The target is small ubiquitin-related modifier (SUMO): MAEQKEEKPASTEHFSIKVKGQDGDEIVFKIKKTTPLKKLMNAYCNRQDVRFDALVFLYDGNRIQPDDTPDALGMEDNDEIDVMVHQVGGH

The starting nanobody, numbered sequentially along its chain: QVQLVETGGGLVQAGGSLRLSCAASGNNVYFDIMGWFRQAPGKQRELVAAITSGGITNYADSVKGRFTISRDNTKGSVYLQMNSLKPEDTAVYYCAALRILDADLMIVYWGRGTQVTVSS

Predicted complex (target, then binder):
Amino acid sequence: MAEQKEEKPASTEHFSIKVKGQDGDEIVFKIKKTTPLKKLMNAYCNRQDVRFDALVFLYDGNRIQPDDTPDALGMEDNDEIDVMVHQVGGH
Amino acid sequence: QVQLVETGGGLVQAGGSLRLSCAASGNNVYFDIMGWFRQAPGKQRELVAAITSGGITNYADSVKGRFTISRDNTKGSVYLQMNSLKPEDTAVYYCAALRILDADLMIVYWGRGTQVTVSS
């Protein structure tokens, strides 16, 4: 009996999220639905050369917390995250 | 800040050839995978060819033996030599690049596309 198994790993569980900045700038990420969104948010901040606390990430108008996952928020393929600048002293 | 710009599209007679080029702008233009997709009117975007930084290639069955992908890692450029063109190759061709951040996260870059039209 051949040891070769035809089943492939479930790496296809990645899906696309569009991260849209206020300038209309858009970055497309592929991410697993079980991965904490802090990974995506950190990668976005690094690309924009800004501190993590300088931006607010919104899904459906709600602020995303670092430990939220796409699964927990019910995200689907090609969903969008809106990015806004964190207000200085806005309190 | 990475922008992908395609050039080399146009109108060509069946049996002819075109060479597509895609250049990335910006600093540090390393990508793990680069490739070409195409989208014909009324169809979904499909993979045409892809190439890894190590030179491993993958082609759609419909273009094998006719198309050749190559890349220049130092320039962040990818090329598609298209020979023996057929009317069914008519599409907008998009350059794409992939930067793998880790097993869970990747960034995908897309070009604006270039029209290829093959007349019979």

Every structure and outcome here comes from a computer prediction, with no assay behind it.

A103P/V108E: keep or toss? Keep; predicted binding improves, and this variant becomes the parent sequence. In the binder's CDR3, V108 pairs its backbone with target strand residue V28 and rests against K30. Glutamate preserves both contacts as the binder repositions, adding a salt bridge to K30 and a hydrogen bond to target S16. P103 retains alanine's backbone hydrogen bond to target H14. The new charge pairing plausibly helps, though proline may also contribute by stiffening the loop.

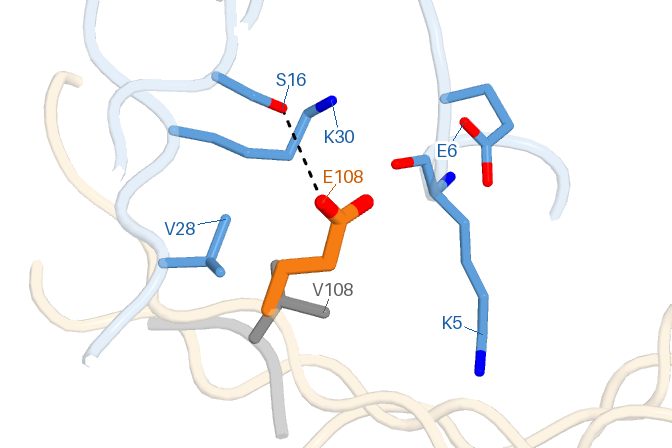
V108E near target S16, V28 and K30, with the old side chain gray, the new one orange and target residues blue. Dashes in these pictures mark polar contacts in a single prediction; a bond that most other predictions lack is treated as absent in the text.

Does Y30H/D102S make the binder less effective? No; it is predicted to be about equally effective, so the parent stays. CDR1 position 30 has no lasting hold on the target either way. Serine gives up D102's salt bridge to K39 on the target's helix. Binder D104 loses its own bridge to target K32 but settles against K32 and K39 and hydrogen-bonds to T35, which may compensate.

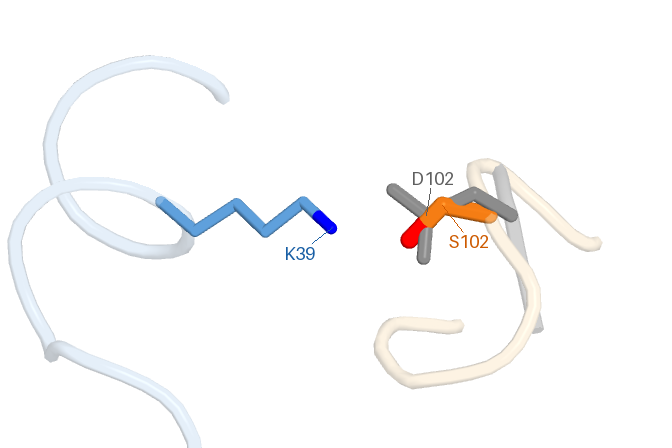
D102S beside target K39.

Is G35I/D102S/L105I deleterious to binding? Yes, severely so in the prediction. Binder L105 nestles among target F29, I31, K39 and L40, between strand and helix. Isoleucine, which branches closer to the backbone, loses K39, as does S102, and the binder shifts. Since D102S was just tolerated, suspicion falls on L105I or on added bulk at CDR1 position 35, away from the target.

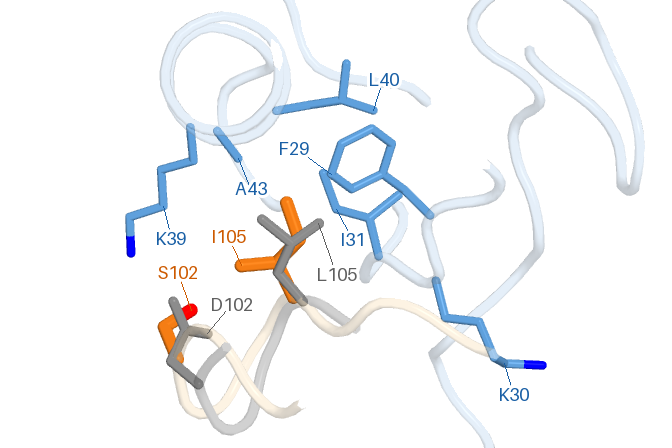
L105I and D102S with target F29, I31, K39 and L40.

How would L101D/D102E change the interaction? It is expected to weaken it greatly, and the model cannot place the binder reliably. In the parent's CDR3, L101 grazes target F29 and A43 while D102 pairs with K39. Glutamate keeps the negative charge, so an aspartate beside that nonpolar patch is a plausible culprit, though neither replacement is tested alone.

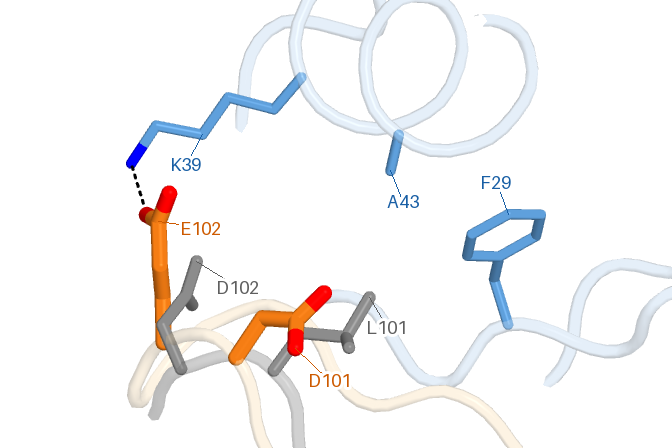
L101D and D102E near target F29, K39 and A43.

I33M/D102Y/Y109H: keep or toss? Either; predicted binding hardly changes, and the parent stands. The binder moves, and CDR1 position 33 loses touch with target Q4. Y102 leans on target K39 without a salt bridge, and H109 only brushes target R47, to which Y109 hydrogen-bonded. Binder D104 rearranges just as it did with Y30H/D102S, perhaps offsetting these losses.

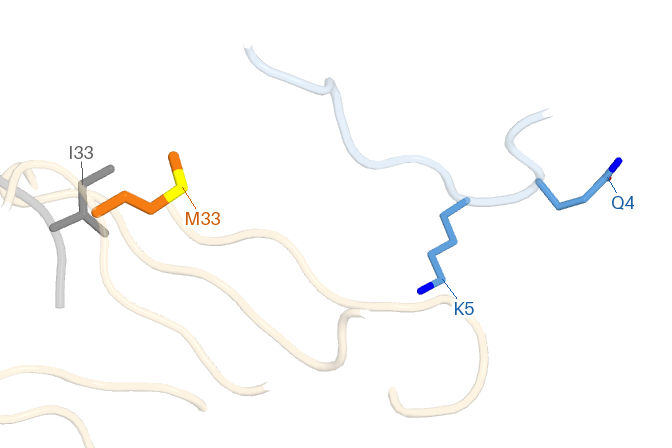
I33M near target Q4 and K5.

Does A96I/D102S/P103L make the binder less effective? Yes, far less, according to the model. Position 96, at the base of CDR3, stays clear of the target, S102 skims target K39, and L103 keeps the backbone hydrogen bond to target H14. These contacts do not explain so large a drop. The binder sits differently, so removing proline's constraint may have changed the loop's shape.

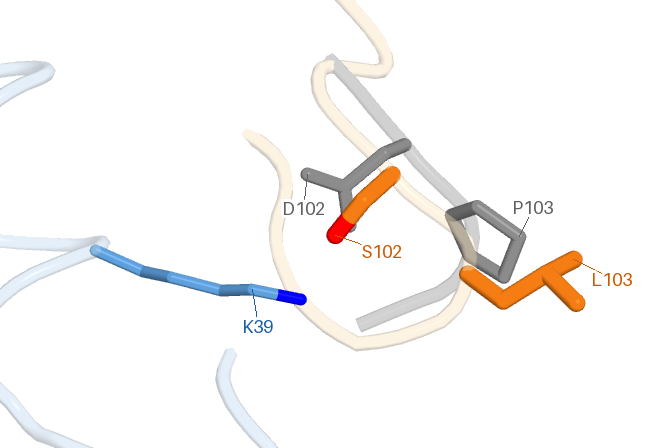
P103L and D102S with target K39.

Is I100R/D102G deleterious to binding? Yes, the prediction is weaker. Neither isoleucine nor arginine at CDR3 position 100 engages the target, and G102 lets go of target K39. Binder P103 also loses its hydrogen bond to target H14 as the complex adjusts. Glycine's flexibility could be loosening the loop, or arginine may be unwelcome near this lysine-rich surface.

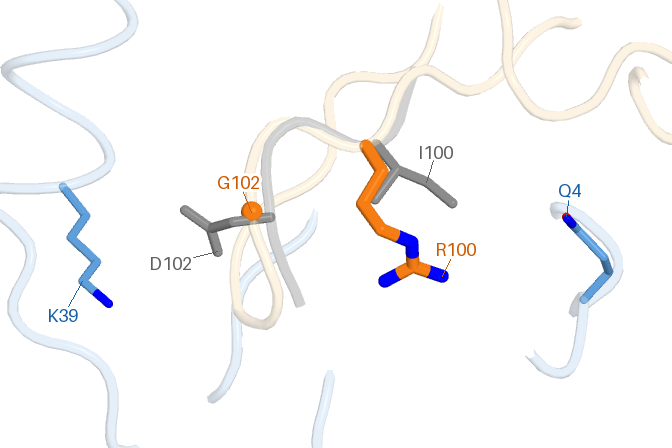
I100R and D102G with target Q4 and K39.

How would I33V/I100P change the interaction? It would weaken it, the model suggests. The shorter V33 trades contact with target Q4 for a glancing touch on K5, while P100 remains off the target. In the altered arrangement, binder L98 reaches target K30 but binder I107 comes away from R47. Proline may bend CDR3 unfavorably here.

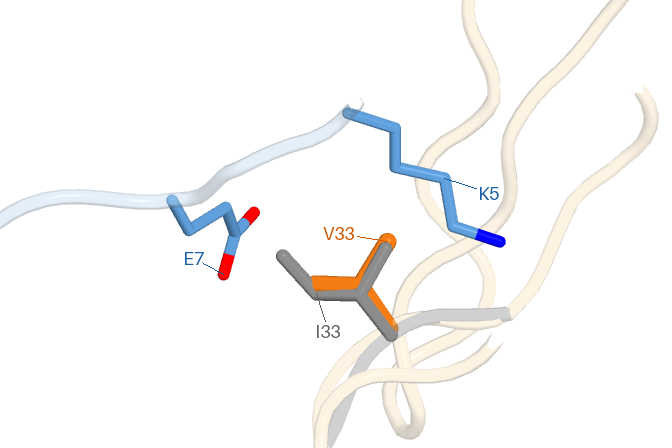
I33V near target K5 and E7, with the old binder laid onto the new pose.

P103D/I107W: keep or toss? Toss; predicted binding falls sharply, and no convincing complex emerges. Parent I107 fits against target F29 and R47, where tryptophan may be too large. Aspartate also removes the proline ring from the binder residue that hydrogen-bonds to target H14. Either change could be responsible.

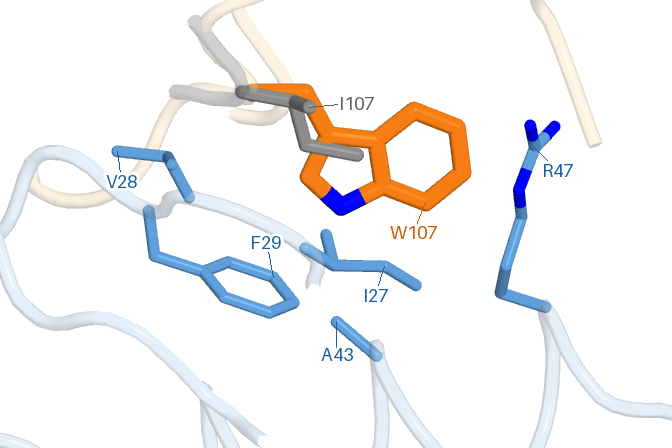
I107W among target I27, F29, A43 and R47.

Does G35L/I56L/L105M/Y109E make the binder less effective? Yes, much less in the model. Although the binder shifts, M105 reaches the same target residues as leucine, and E109 turns a hydrogen bond with target R47 into a salt bridge. CDR2 position 56 loses only a faint touch on target M1. The contacts leave the decline unexplained, but this variant again enlarges binder G35, which might disturb the nanobody's own structure.

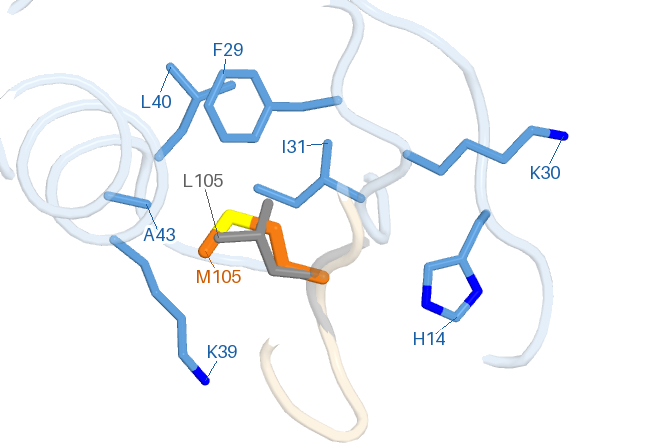
L105M among target F29, I31, K39 and L40.

Is D104Q/M106E/I107V/E108I deleterious to binding? Yes; the computed loss is large, with no trustworthy placement of the binder. These replacements rewrite the CDR3 stretch that runs along the target's strand. They remove the charges that pair D104 with target K32 and K39, and E108 with target K30. They also put a charge where M106 lies against target H14 and trim the side chain facing target F29 and R47. Blame cannot be assigned to any one.

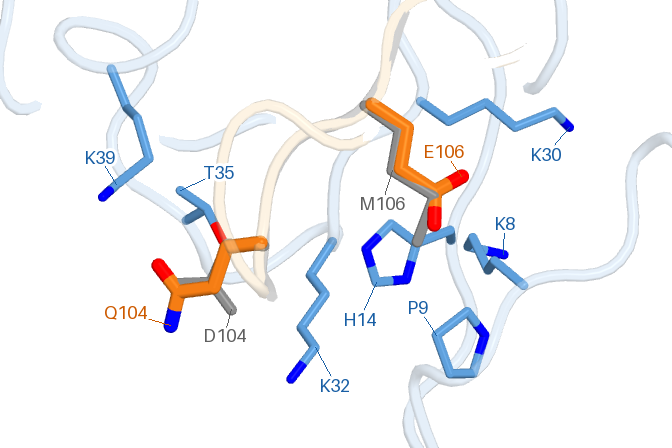
D104Q and M106E near target H14, K30, K32, T35 and K39.

How would N58M/D102Y/L105I change the interaction? It is predicted to weaken it. CDR2 position 58 stays out of contact, and Y102 only grazes target K39. As the binder moves, its D104 gains a hydrogen bond to target T35 but loses the K32 salt bridge. I105 keeps all of leucine's partners, yet both variants carrying it fare worse, hinting that shape matters in this pocket.

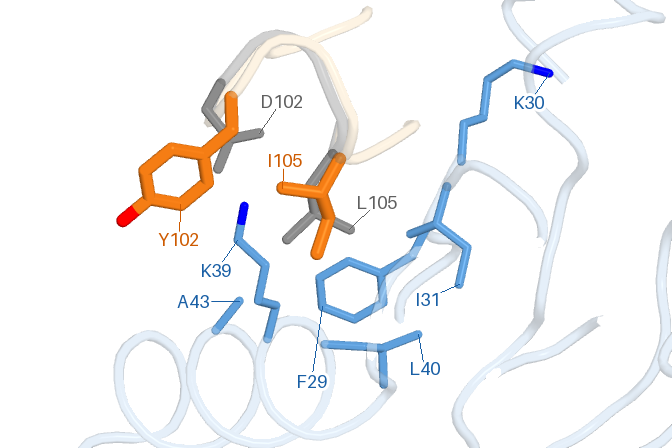
L105I and D102Y with target F29, I31, K39 and L40.

V29I/R99L/Y109W: keep or toss? Keep; modelled binding improves, making this the new parent sequence. W109 lays its broad ring against target R47 in place of tyrosine's hydrogen bond, and aromatic rings suit arginine's flat, charged end. L99 lightly touches R47 too, and removes a positive charge from CDR3 that may have repelled it. CDR1 position 29 remains off the target. The changes around R47 probably explain the gain, though their shares are unknown.

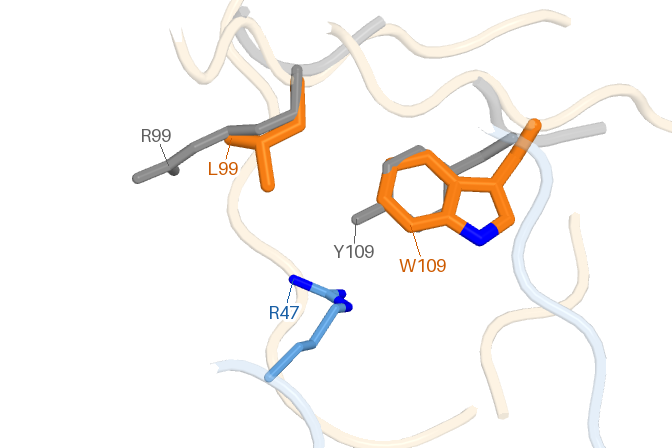
Y109W and R99L beside target R47.

Does T57L/N58E make the binder less effective? No; the model finds it about as effective, and the parent is retained. The binder's placement changes, but neither CDR2 position holds onto the target before or after, which fits the neutral result.

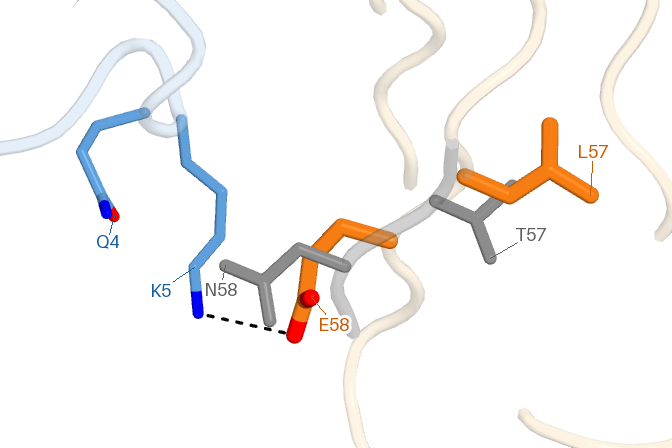
T57L and N58E with target Q4 and K5.

Is I33T/I56Y/A96V/I107E deleterious to binding? Yes, predicted binding drops. Binder I107 now covers target I27, F29 and R47. Glutamate keeps F29 and forms a salt bridge with R47, but loses I27, so a charge may be a poor trade on this partly nonpolar surface. With the binder displaced, positions 33 and 96 also lose contact with the target's N-terminal residues, while Y56 finds no partner.

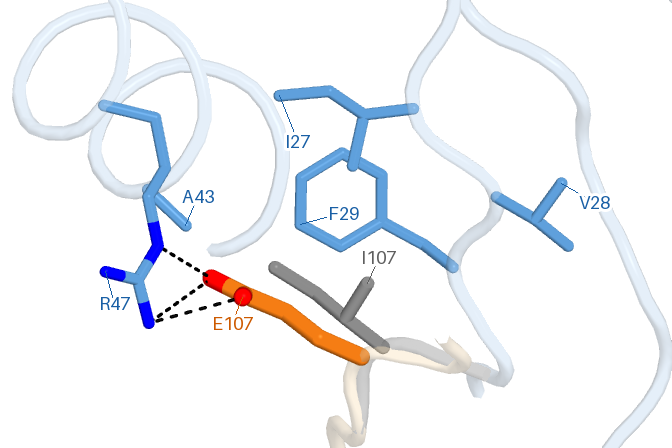
I107E among target I27, F29 and R47.

How would N58E/A96W/I100V/D102S change the interaction? It is predicted to strengthen it, and this variant takes over as parent. The binder resettles with E58 against target Q4. Neither W96 nor V100 holds the target, and S102 gives up the salt bridge to target K39. The contacts hardly account for the gain. N58E and D102S each appeared in neutral variants, so an indirect effect of W96 or V100 on CDR3 is possible.

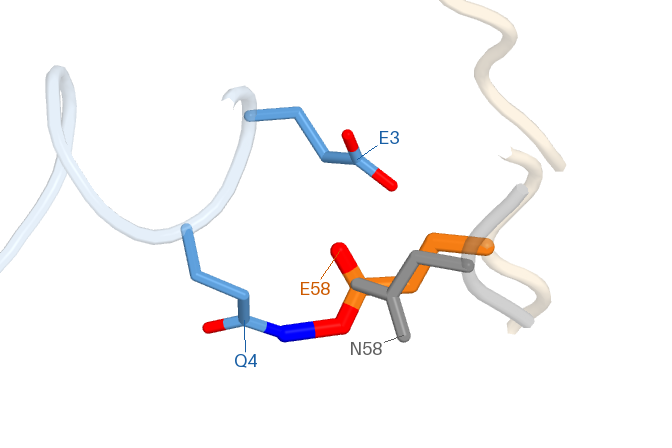
N58E near target E3 and Q4.

T52A/L105P/M106L: keep or toss? Toss; predicted binding worsens greatly, leaving no dependable model of the complex. T52 in CDR2 had no regular target partner, but binder L105 filled the hydrophobic pocket and M106 paired its backbone with target K30. Proline fits strands poorly and cannot reach as far as leucine, so it probably disrupts both features.

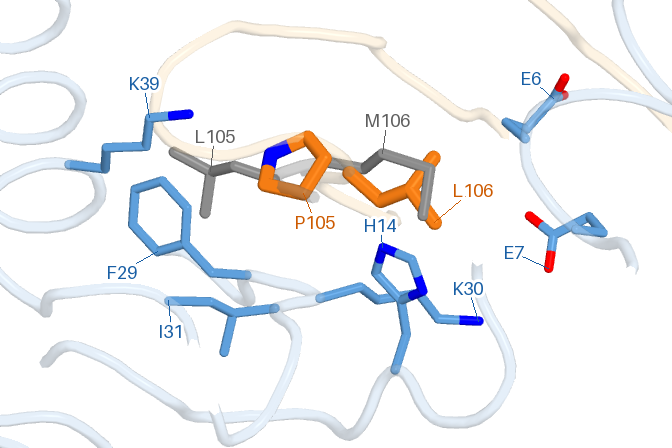
L105P and M106L near target H14, F29, K30 and I31, with the variant laid onto the earlier design's pose.

Does N27Q/T52Y/L98N/M106Y make the binder less effective? Yes, it is expected to bind less well. Y106 preserves methionine's contacts with target H14 and K30, including the backbone pairing. The binder shifts, with Y52 meeting target E6, N98 losing leucine's slight touch on target E7, and Q27 in CDR1 staying clear. No contact change clearly explains the decline, though tyrosine may fit less comfortably than flexible methionine.

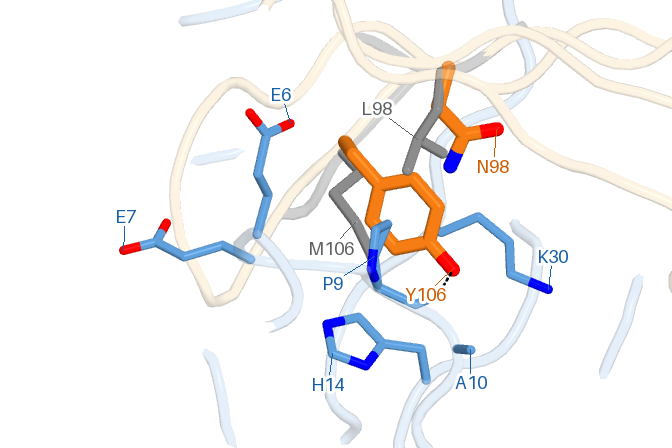
M106Y and L98N near target E6, E7, H14 and K30.

The best design, predicted to bind far better than the start and with a confidently modelled interface, carries V29I/N58E/A96W/R99L/I100V/D102S/A103P/V108E/Y109W: QVQLVETGGGLVQAGGSLRLSCAASGNNIYFDIMGWFRQAPGKQRELVAAITSGGITEYADSVKGRFTISRDNTKGSVYLQMNSLKPEDTAVYYCWALLVLSPDLMIEWWGRGTQVTVSS

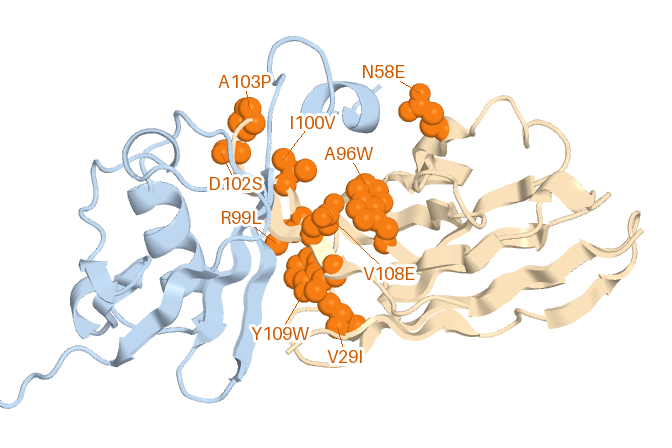
The final complex, with the target pale blue, the binder pale orange and side chains that differ from the start as orange spheres.

For this target, the predictions favor a CDR3 that lies along the exposed strand, with binder positions 104, 106 and 108 pairing their backbones with target K32, K30 and V28. They favor leucine at 105 in the pocket formed by target F29, I31, K39 and L40, methionine at 106 against H14 and K30, and isoleucine at 107 across I27, F29 and R47. Around this core, they prefer proline at 103, aspartate at 104 for target K39 and T35, glutamate at 108 beside K30, and tryptophan at 109 against R47. The salt bridge from binder position 102 appears dispensable.

Since replacements always came in groups, the warnings are inferences. The predictions argue against enlarging binder G35, replacing L105, putting proline at 100 or glycine at 102, and placing charge at 101 or charge or bulk at 107. Even on this positively charged surface, they suggest that an extra salt bridge is no substitute for a good nonpolar fit.